# Substitutions in a minibinder against a family 28 glycosyl transferase domain

The target is a glycosyl transferase family 28 C-terminal domain-containing protein from Actinomycetaceae, and the sequence may cover only one domain. The site combines nonpolar and aromatic side chains on several helices with loops bearing glycines and acidic residues.

Target sequence: MPVALGNADLLVEQITMGIYGTTSLEAIGAGCIPIAHIDTRFRTYIEKTTGIKCPIVEAQADTLEETIATLARDKHRRESILEENKRYLALVHDGELSARALYENWISA

Starting binder, 90 residues: SNYEIRRIRELLDEMEDLLDEVEDILDSGEDDTRRALELIMEAKDNINEIEDIFEDNPDLDPADDEVFDLMARLFQLRLFMVALARRIAA

Backbone model:
């Protein structure tokens, strides 16, 4: 669910699965901030595996409204989170988005 | 459920086979970039299907060790795919 703010918009991917997915990565690439529930054990696993603390904004059903409201009124915090998310995308998932771009450019050439 | 877990395993096995073929192409030095990118796009389709299964089945909870291991394997295969895509782009 997108929340349009004009700048560094929010996207609620999911709050029940306990993992982030492709939608979160695409949101970051589009300049949006994904909000998701990621299981604490899996956040620890990500950090152990990559050396990078997962920066995706956490929310659950009972905290989602306040999380959205807090971020909606704090543009500087949204910009900071987006920069951190873009860095994570570039360090951990870079090839995943670039592979699609390479393929699409190749077939249109 | 048992069916969904088995299906996720099948999709992960297929994804691994696809990515192993990409690695073989790149290791061989053959100029087959089209085939390698097609295989990566097929692997990404498997990722999407696995994510749909998790979204549709909230009882598949990462607190359960079996589910956690599937999610960890998916994450590892995404990292493998990233490394292969970077080799293609190089």
């Amino acid at each position: 669910m997108p929340v349009a703010l004009g700048n560094a918009d929010l996207l609620v991917e999911q709050i029940t699965m306990g993992i982030y997915g492709t939608t979160s990565l695409e949101a970051i690439g589009a300049g949006c901030i994904p909000i998701a529930h990621i299981d604490t054990r899996f956040r620890t696993y990500i950090e152990k595996t990559t050396g990078i603390k997962c920066p995706i904004v956490e929310a659950q059903a009972d905290t989602l409204e306040e999380t959205i409201a807090t971020l909606a009124r704090d543009k500087h915090r949204r910009e900071s989170i987006l920069e951190e998310n873009k860095r994570y995308l570039a360090l951990v998932h870079d090839g995943e988005l670039s592979a699609r771009a390479l393929y699409e450019n190749w077939i249109s050439a | 459920s048992n069916y969904e877990i088995r299906r996720i395993r099948e999709l992960l096995d297929e994804m691994e086979d696809l990515l192993d073929e990409v690695e073989d192409i790149l290791d061989s030095g053959e100029d087959d970039t089209r085939r390698a990118l097609e295989l990566i796009m097929e692997a990404k389709d498997n990722i999407n299907e696995i994510e749909d299964i998790f979204e549709d089945n909230p009882d598949l909870d990462p607190a359960d060790d079996e589910v956690f291991d599937l999610m960890a394997r998916l994450f590892q295969l995404r990292l493998f795919m990233v490394a292969l895509a970077r080799r293609i782009a190089a």

The binder meets the site with helix 2, helix 3 and the loop between them. Each mutant is built on and compared with the reference, the best design up to that point. Binding was never measured, and all structures and outcomes here are computed predictions. Substitutions always refer to the binder, and target residues are labelled as such.

## Helix 2 and the aromatic face of helix 3

The first mutant combines D52R and E55N in helix 2. D52 has no steady partner, and E55 only grazes target M17. The pair is predicted to leave the complex essentially unchanged. R52 also finds no partner and N55 remains marginal, so these charges probably lie too far out to matter. The starting design remains the reference.

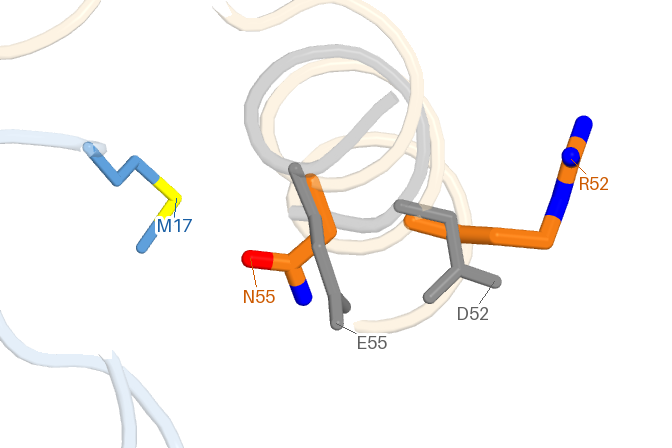
D52R and E55N near target M17, with old side chains in gray, new ones in orange and target residues in blue. Throughout, dashed lines are the polar contacts of just the one model drawn; the text goes by what most predictions agree on, which may be fewer bonds.

L37P and F75K replace two nonpolar residues. L37 lies against target L102 and Y103, and F75 sits among target F42, Y45, I46, T49 and T50. Owing to these substitutions, the modelled complex weakens sharply, and the binder can no longer be placed reliably. Proline may distort helix 2, and lysine would bring a charge into a largely nonpolar pocket. Either could be responsible.

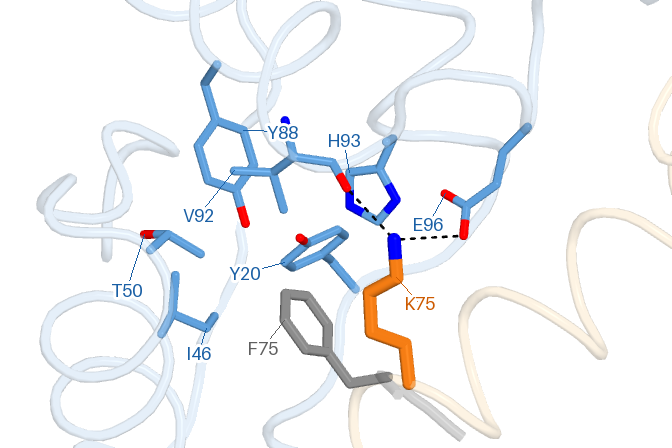
F75K with target Y20, I46, T50, Y88, V92, H93 and E96.

The next mutant carries I40F and F68L. I40 is in slight contact with target A99, while F68 covers target R41, F42 and Y45. The predicted binding is looser than that of the reference. F40 reaches A99 properly, but L68 keeps only R41 and F42. Leucine may fill this patch less well than a flat ring, although the larger residue at position 40 could also be at fault.

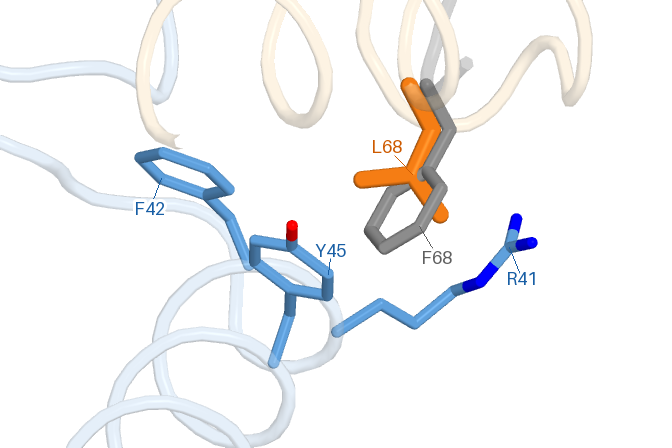
F68L with target R41, F42 and Y45.

R34V and E38Q alter the early part of helix 2, where R34 brushes target W106 and E38 rests on target Y103. Predicted affinity stays about the same. V34 meets target I107, and Q38 adds a hydrogen bond to Y103. These gains at the rim appear to be worth little, and neither substitution is retained.

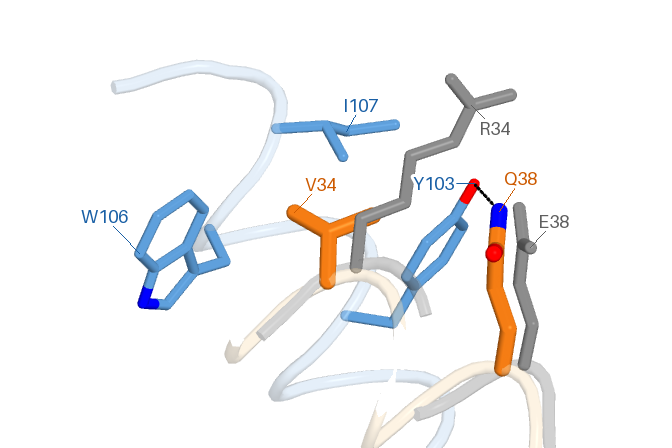
R34V and E38Q with target Y103, W106 and I107.

## Helix 2 and the connecting loop

K44I, N48L and P62I are introduced together. K44 hydrogen-bonds to the backbone of target E96, N48 skims target T22, and the loop residue P62 lies against target G18 and D39. The substitutions are predicted to stabilize the complex, and this mutant becomes the reference.

I44 trades the hydrogen bond for contact with target R100, L48 settles against T22, and I62 keeps the proline's partners. Elsewhere, the backbone of binder A63 bonds to target R41, binder R86 bonds to the backbone of target A90 and L91, and binder D61 no longer sits near the like-charged target D39. Added nonpolar contact and a reseated loop are plausible causes, but the three substitutions are not separated here.

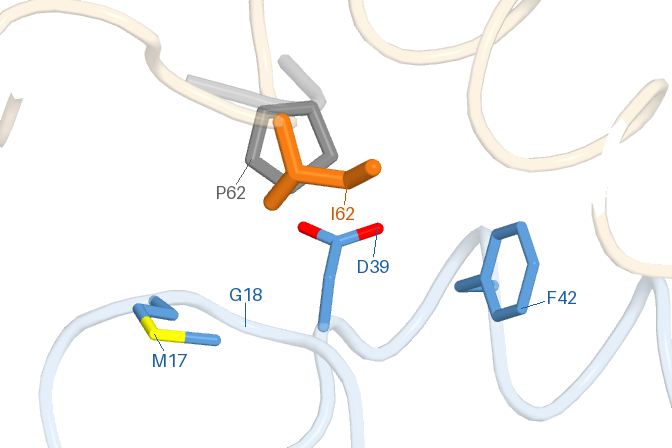
P62I with target M17, G18, D39 and F42.

The following mutant combines L37F, E51P and D64H. L37 contacts target Y103 and W106, and D64 is at the fringe of target R41. E51 lies against target G21 and T22 and hydrogen-bonds to both the backbone and side chain of T22. With these changes the modelled complex weakens greatly, and the binder shifts position. F37 gains target A99 and L102, but P51 moves to target Q14 and M17, H64 has no steady partner, and binder L48 leaves T22. Loss of the T22 bonds, perhaps with a bent helix, is the likeliest explanation.

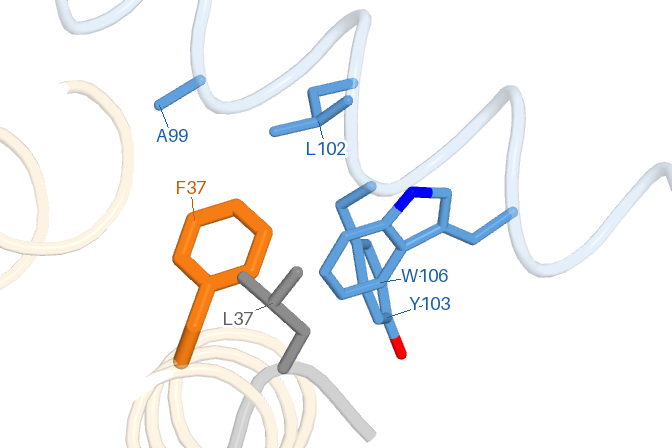
L37F with target A99, L102, Y103 and W106.

F54Y and A72M enlarge a residue in each helix. F54 makes only light contact with target M17, and A72 rests on target Y45 and forms a backbone hydrogen bond to it. The mutant is predicted to bind on par with the reference. Y54 bonds to the backbone of M17 and contacts target I19, while M72 touches target F42 and Y45 without the backbone bond. Binder F68 loses Y45 and binder A63 loses its bond to target R41, so gains and losses may cancel. The reference is unchanged.

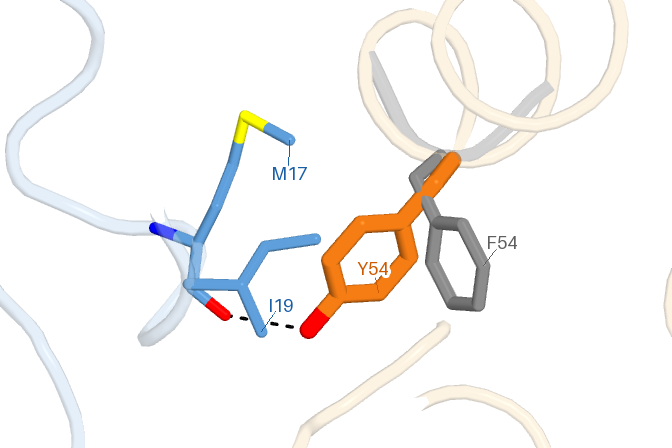
F54Y with target M17 and I19.

## Helix 3 and the target surface around F42 and Y45

F68Q, F75V and M81H all fall in helix 3. F68 spans target R41, F42 and Y45, F75 contacts target Y45, I46, T49 and T50, and M81 leans on target E96. Predicted affinity drops steeply, and no dependable bound arrangement emerges. Removing both rings probably strips out much of the nonpolar core of the interface, though the share of each substitution is unknown.

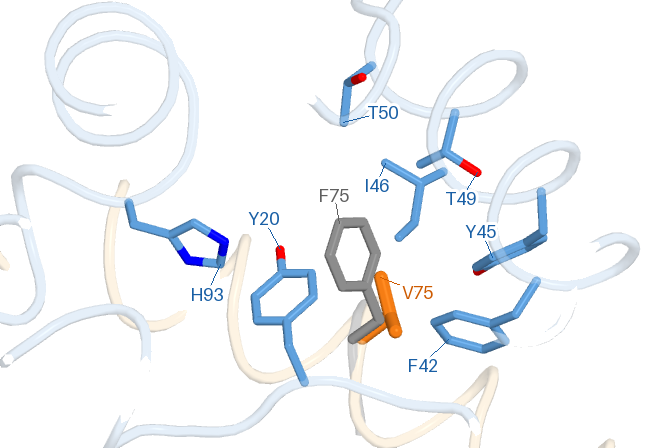
F75V with target Y20, F42, Y45, I46, T49, T50 and H93.

Next come I44L, I62P and Q76P. I44 touches target R100, I62 touches target G18 and D39, and Q76 hydrogen-bonds to target Y45. In the prediction, the combination strongly destabilizes the complex. L44 shifts to target E96, P62 shifts to target M17, and P76 touches Y45 without bonding to it. Binder F68 also loses Y45. A proline in the middle of helix 3 may disturb the face that carries both phenylalanines, and the restored loop proline may add to the cost.

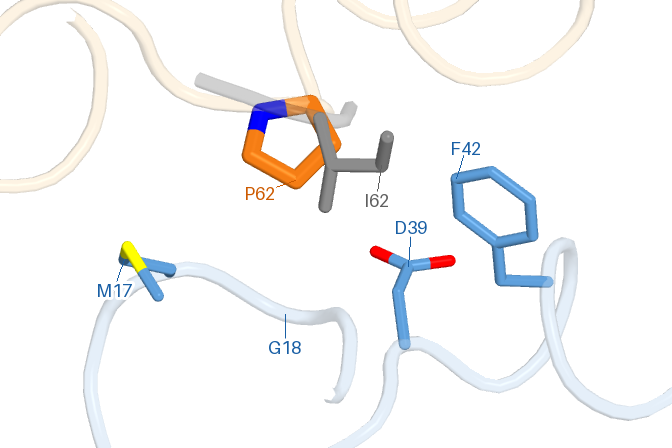
I62P with target M17, G18, D39 and F42.

A63I, D65Y and R78H replace residues that make polar contacts. Target R41 forms a hydrogen bond with the A63 backbone and a salt bridge with D65, while R78 hydrogen-bonds to target T22 and pairs with target E96. Owing to these substitutions, the predicted complex weakens markedly. I63 and Y65 scarcely reach R41, although the backbone of binder I62 now bonds to it. H78 keeps only a hydrogen bond to E96. The loss of both salt bridges is a likely cause, as histidine also lacks the reach and steady charge of arginine.

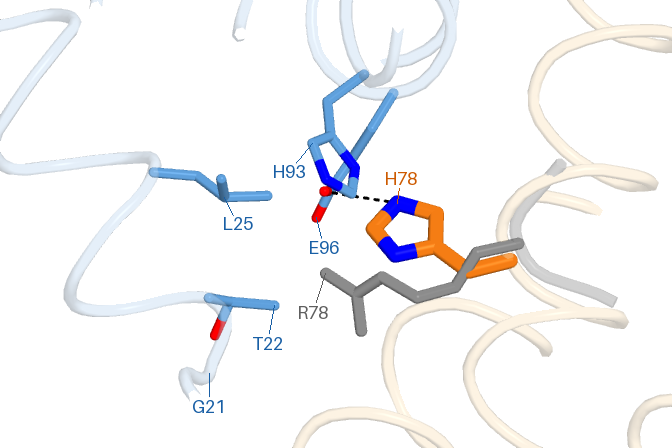
R78H with target G21, T22, L25, H93 and E96.

F68K and M71I change neighbors on the face of helix 3. F68 lies across target R41, F42 and Y45, and M71 contacts target I19 and F42. The modelled binding is much looser than that of the reference. I71 keeps its partners and adds target M17. K68 forms a salt bridge with target D39, but gives up Y45 and places a positive charge beside R41, which loses its bonds to binder A63 and D65. The new ion pair seems a poor exchange for the ring and these bonds.

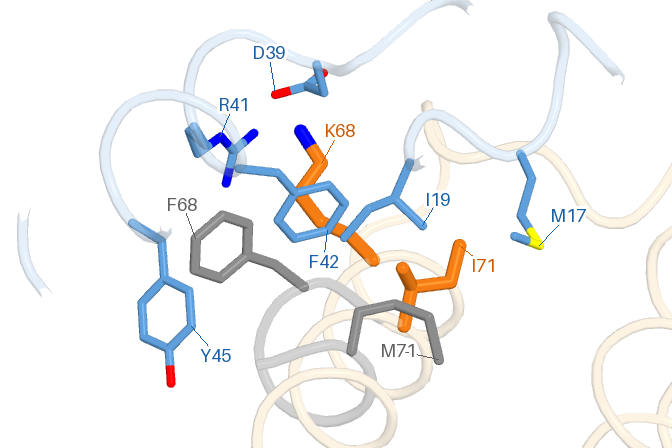
F68K and M71I with target M17, I19, D39, R41, F42 and Y45.

M71W and A72V add bulk in the same region, where M71 meets target I19 and F42 and A72 meets target Y45. Predicted affinity is roughly unchanged. W71 extends to target M17 and V72 to F42, while binder F68 loses Y45 and binder F75 loses target T49. The site appears to accommodate the bulk by exchanging contacts, and neither substitution is carried forward.

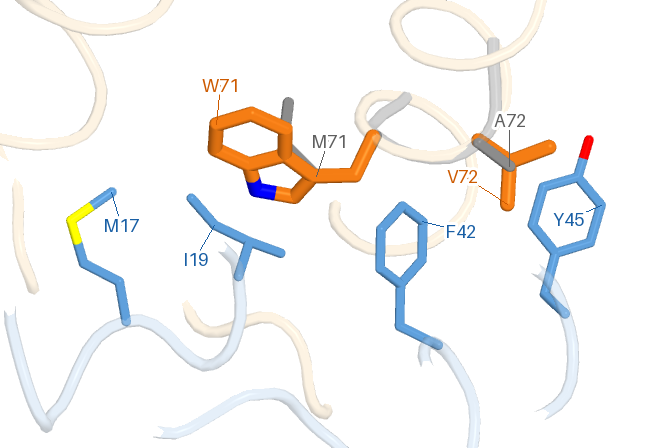
M71W and A72V with target M17, I19, F42 and Y45.

## The target's T22 and E96 and the edges of the interface

D64M, R78I and A89K affect one central and two peripheral positions. R78 links target T22 and E96, whereas D64 and A89 only graze target R41 and L102, respectively. The predicted outcome is severe destabilization, with no trustworthy placement of the binder. Isoleucine can make neither of the arginine's polar bonds, so R78I is the leading suspect, consistent with the mutant containing R78H. Neither substitution is tested alone.

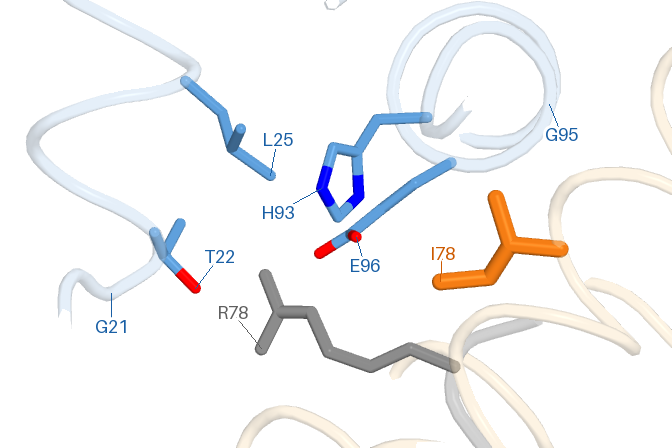
R78I with target G21, T22, L25, H93, G95 and E96.

L48N and I62P restore two starting residues while keeping I44. L48 rests against target T22, and I62 against target G18 and D39. With this reversal the modelled complex weakens. N48 hardly reaches T22. P62 has the same partners as isoleucine, but binder A63 loses its bond to target R41 and binder D61 again approaches D39. L48 and I62 therefore appear to contribute as a pair, although their separate effects remain unresolved.

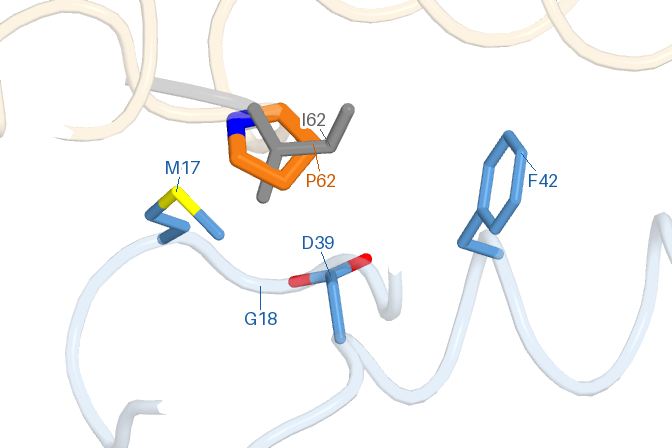
I62P beside target M17, G18, D39 and F42.

Another mutant pairs I40M with A72L. I40 sits at the edge of target A99, and A72 contacts and hydrogen-bonds to target Y45. It is predicted to bind far more loosely than the reference. M40 stays marginal, L72 touches target F42 and Y45 without the backbone bond, and binder F68 and F75 lose target Y45 and T49, respectively. The tolerated mutant containing A72V shows much the same changes, so the contacts do not explain the drop.

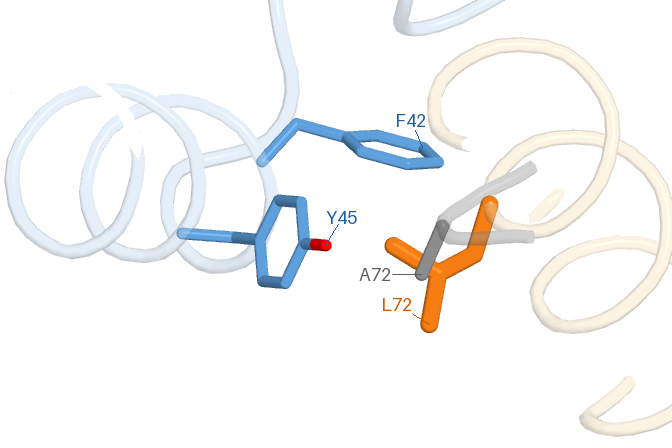
A72L with target F42 and Y45.

E38P and A85L change a residue in each helix. E38 lies against target Y103, and A85 against target G95. Predicted affinity goes up, and this mutant becomes the reference. P38 and L85 keep the same partners, while binder R78, L79 and V82 gain contacts with target H93, T50 and D94, respectively. Leucine may fill the space over the glycine and seat helix 3 more closely, but neither substitution can be credited alone. Proline is evidently tolerated at this helical position in the model.

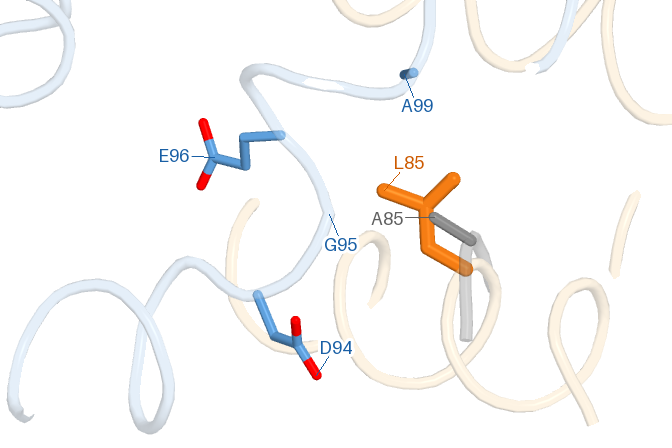
A85L with target D94, G95, E96 and A99.

## The resulting interface

The best design carries E38P, K44I, N48L, P62I and A85L. Its predicted binding is far better than that of the starting design, and its interface is modelled with confidence.

Final binder sequence: SNYEIRRIRELLDEMEDLLDEVEDILDSGEDDTRRALPLIMEAIDNILEIEDIFEDNPDLDIADDEVFDLMARLFQLRLFMVALLRRIAA

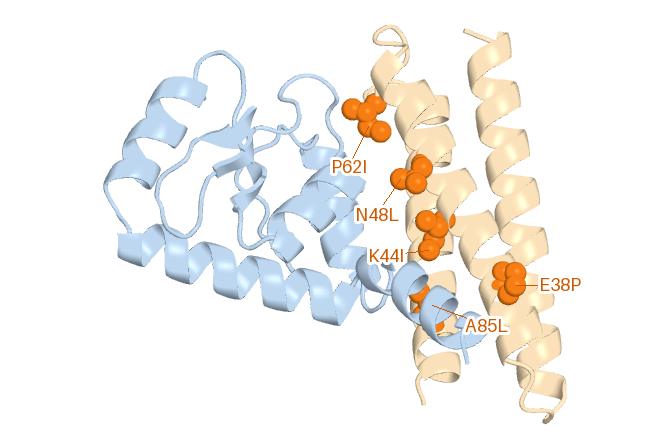
The whole final complex, with the target in pale blue, the binder in pale orange and the side chains that differ from the start as orange spheres.

The predictions favor a nonpolar center on helix 3, with phenylalanine at binder positions 68 and 75 against the target surface from R41 to T50, supported by methionine or tryptophan at 71. Around it they favor well-placed polar groups: E51 bonded to target T22, D65 paired with target R41, and R78 linking target T22 and E96. Binder Q76 and R86 add bonds to target Y45 and D94, and L37 and M41 cover the target helix bearing Y103.

The gains come with nonpolar residues in two groups, I44, L48 and I62 in one and P38 and L85 in the other. Since every mutant combines substitutions, preferences at single positions remain inferences. The predictions argue against smaller or charged replacements for the two phenylalanines, loss of R78, and proline at 37, 51 or 76. Replacing I40 also warrants caution, while extra contacts at the rim bring no predicted benefit if established ones are given up.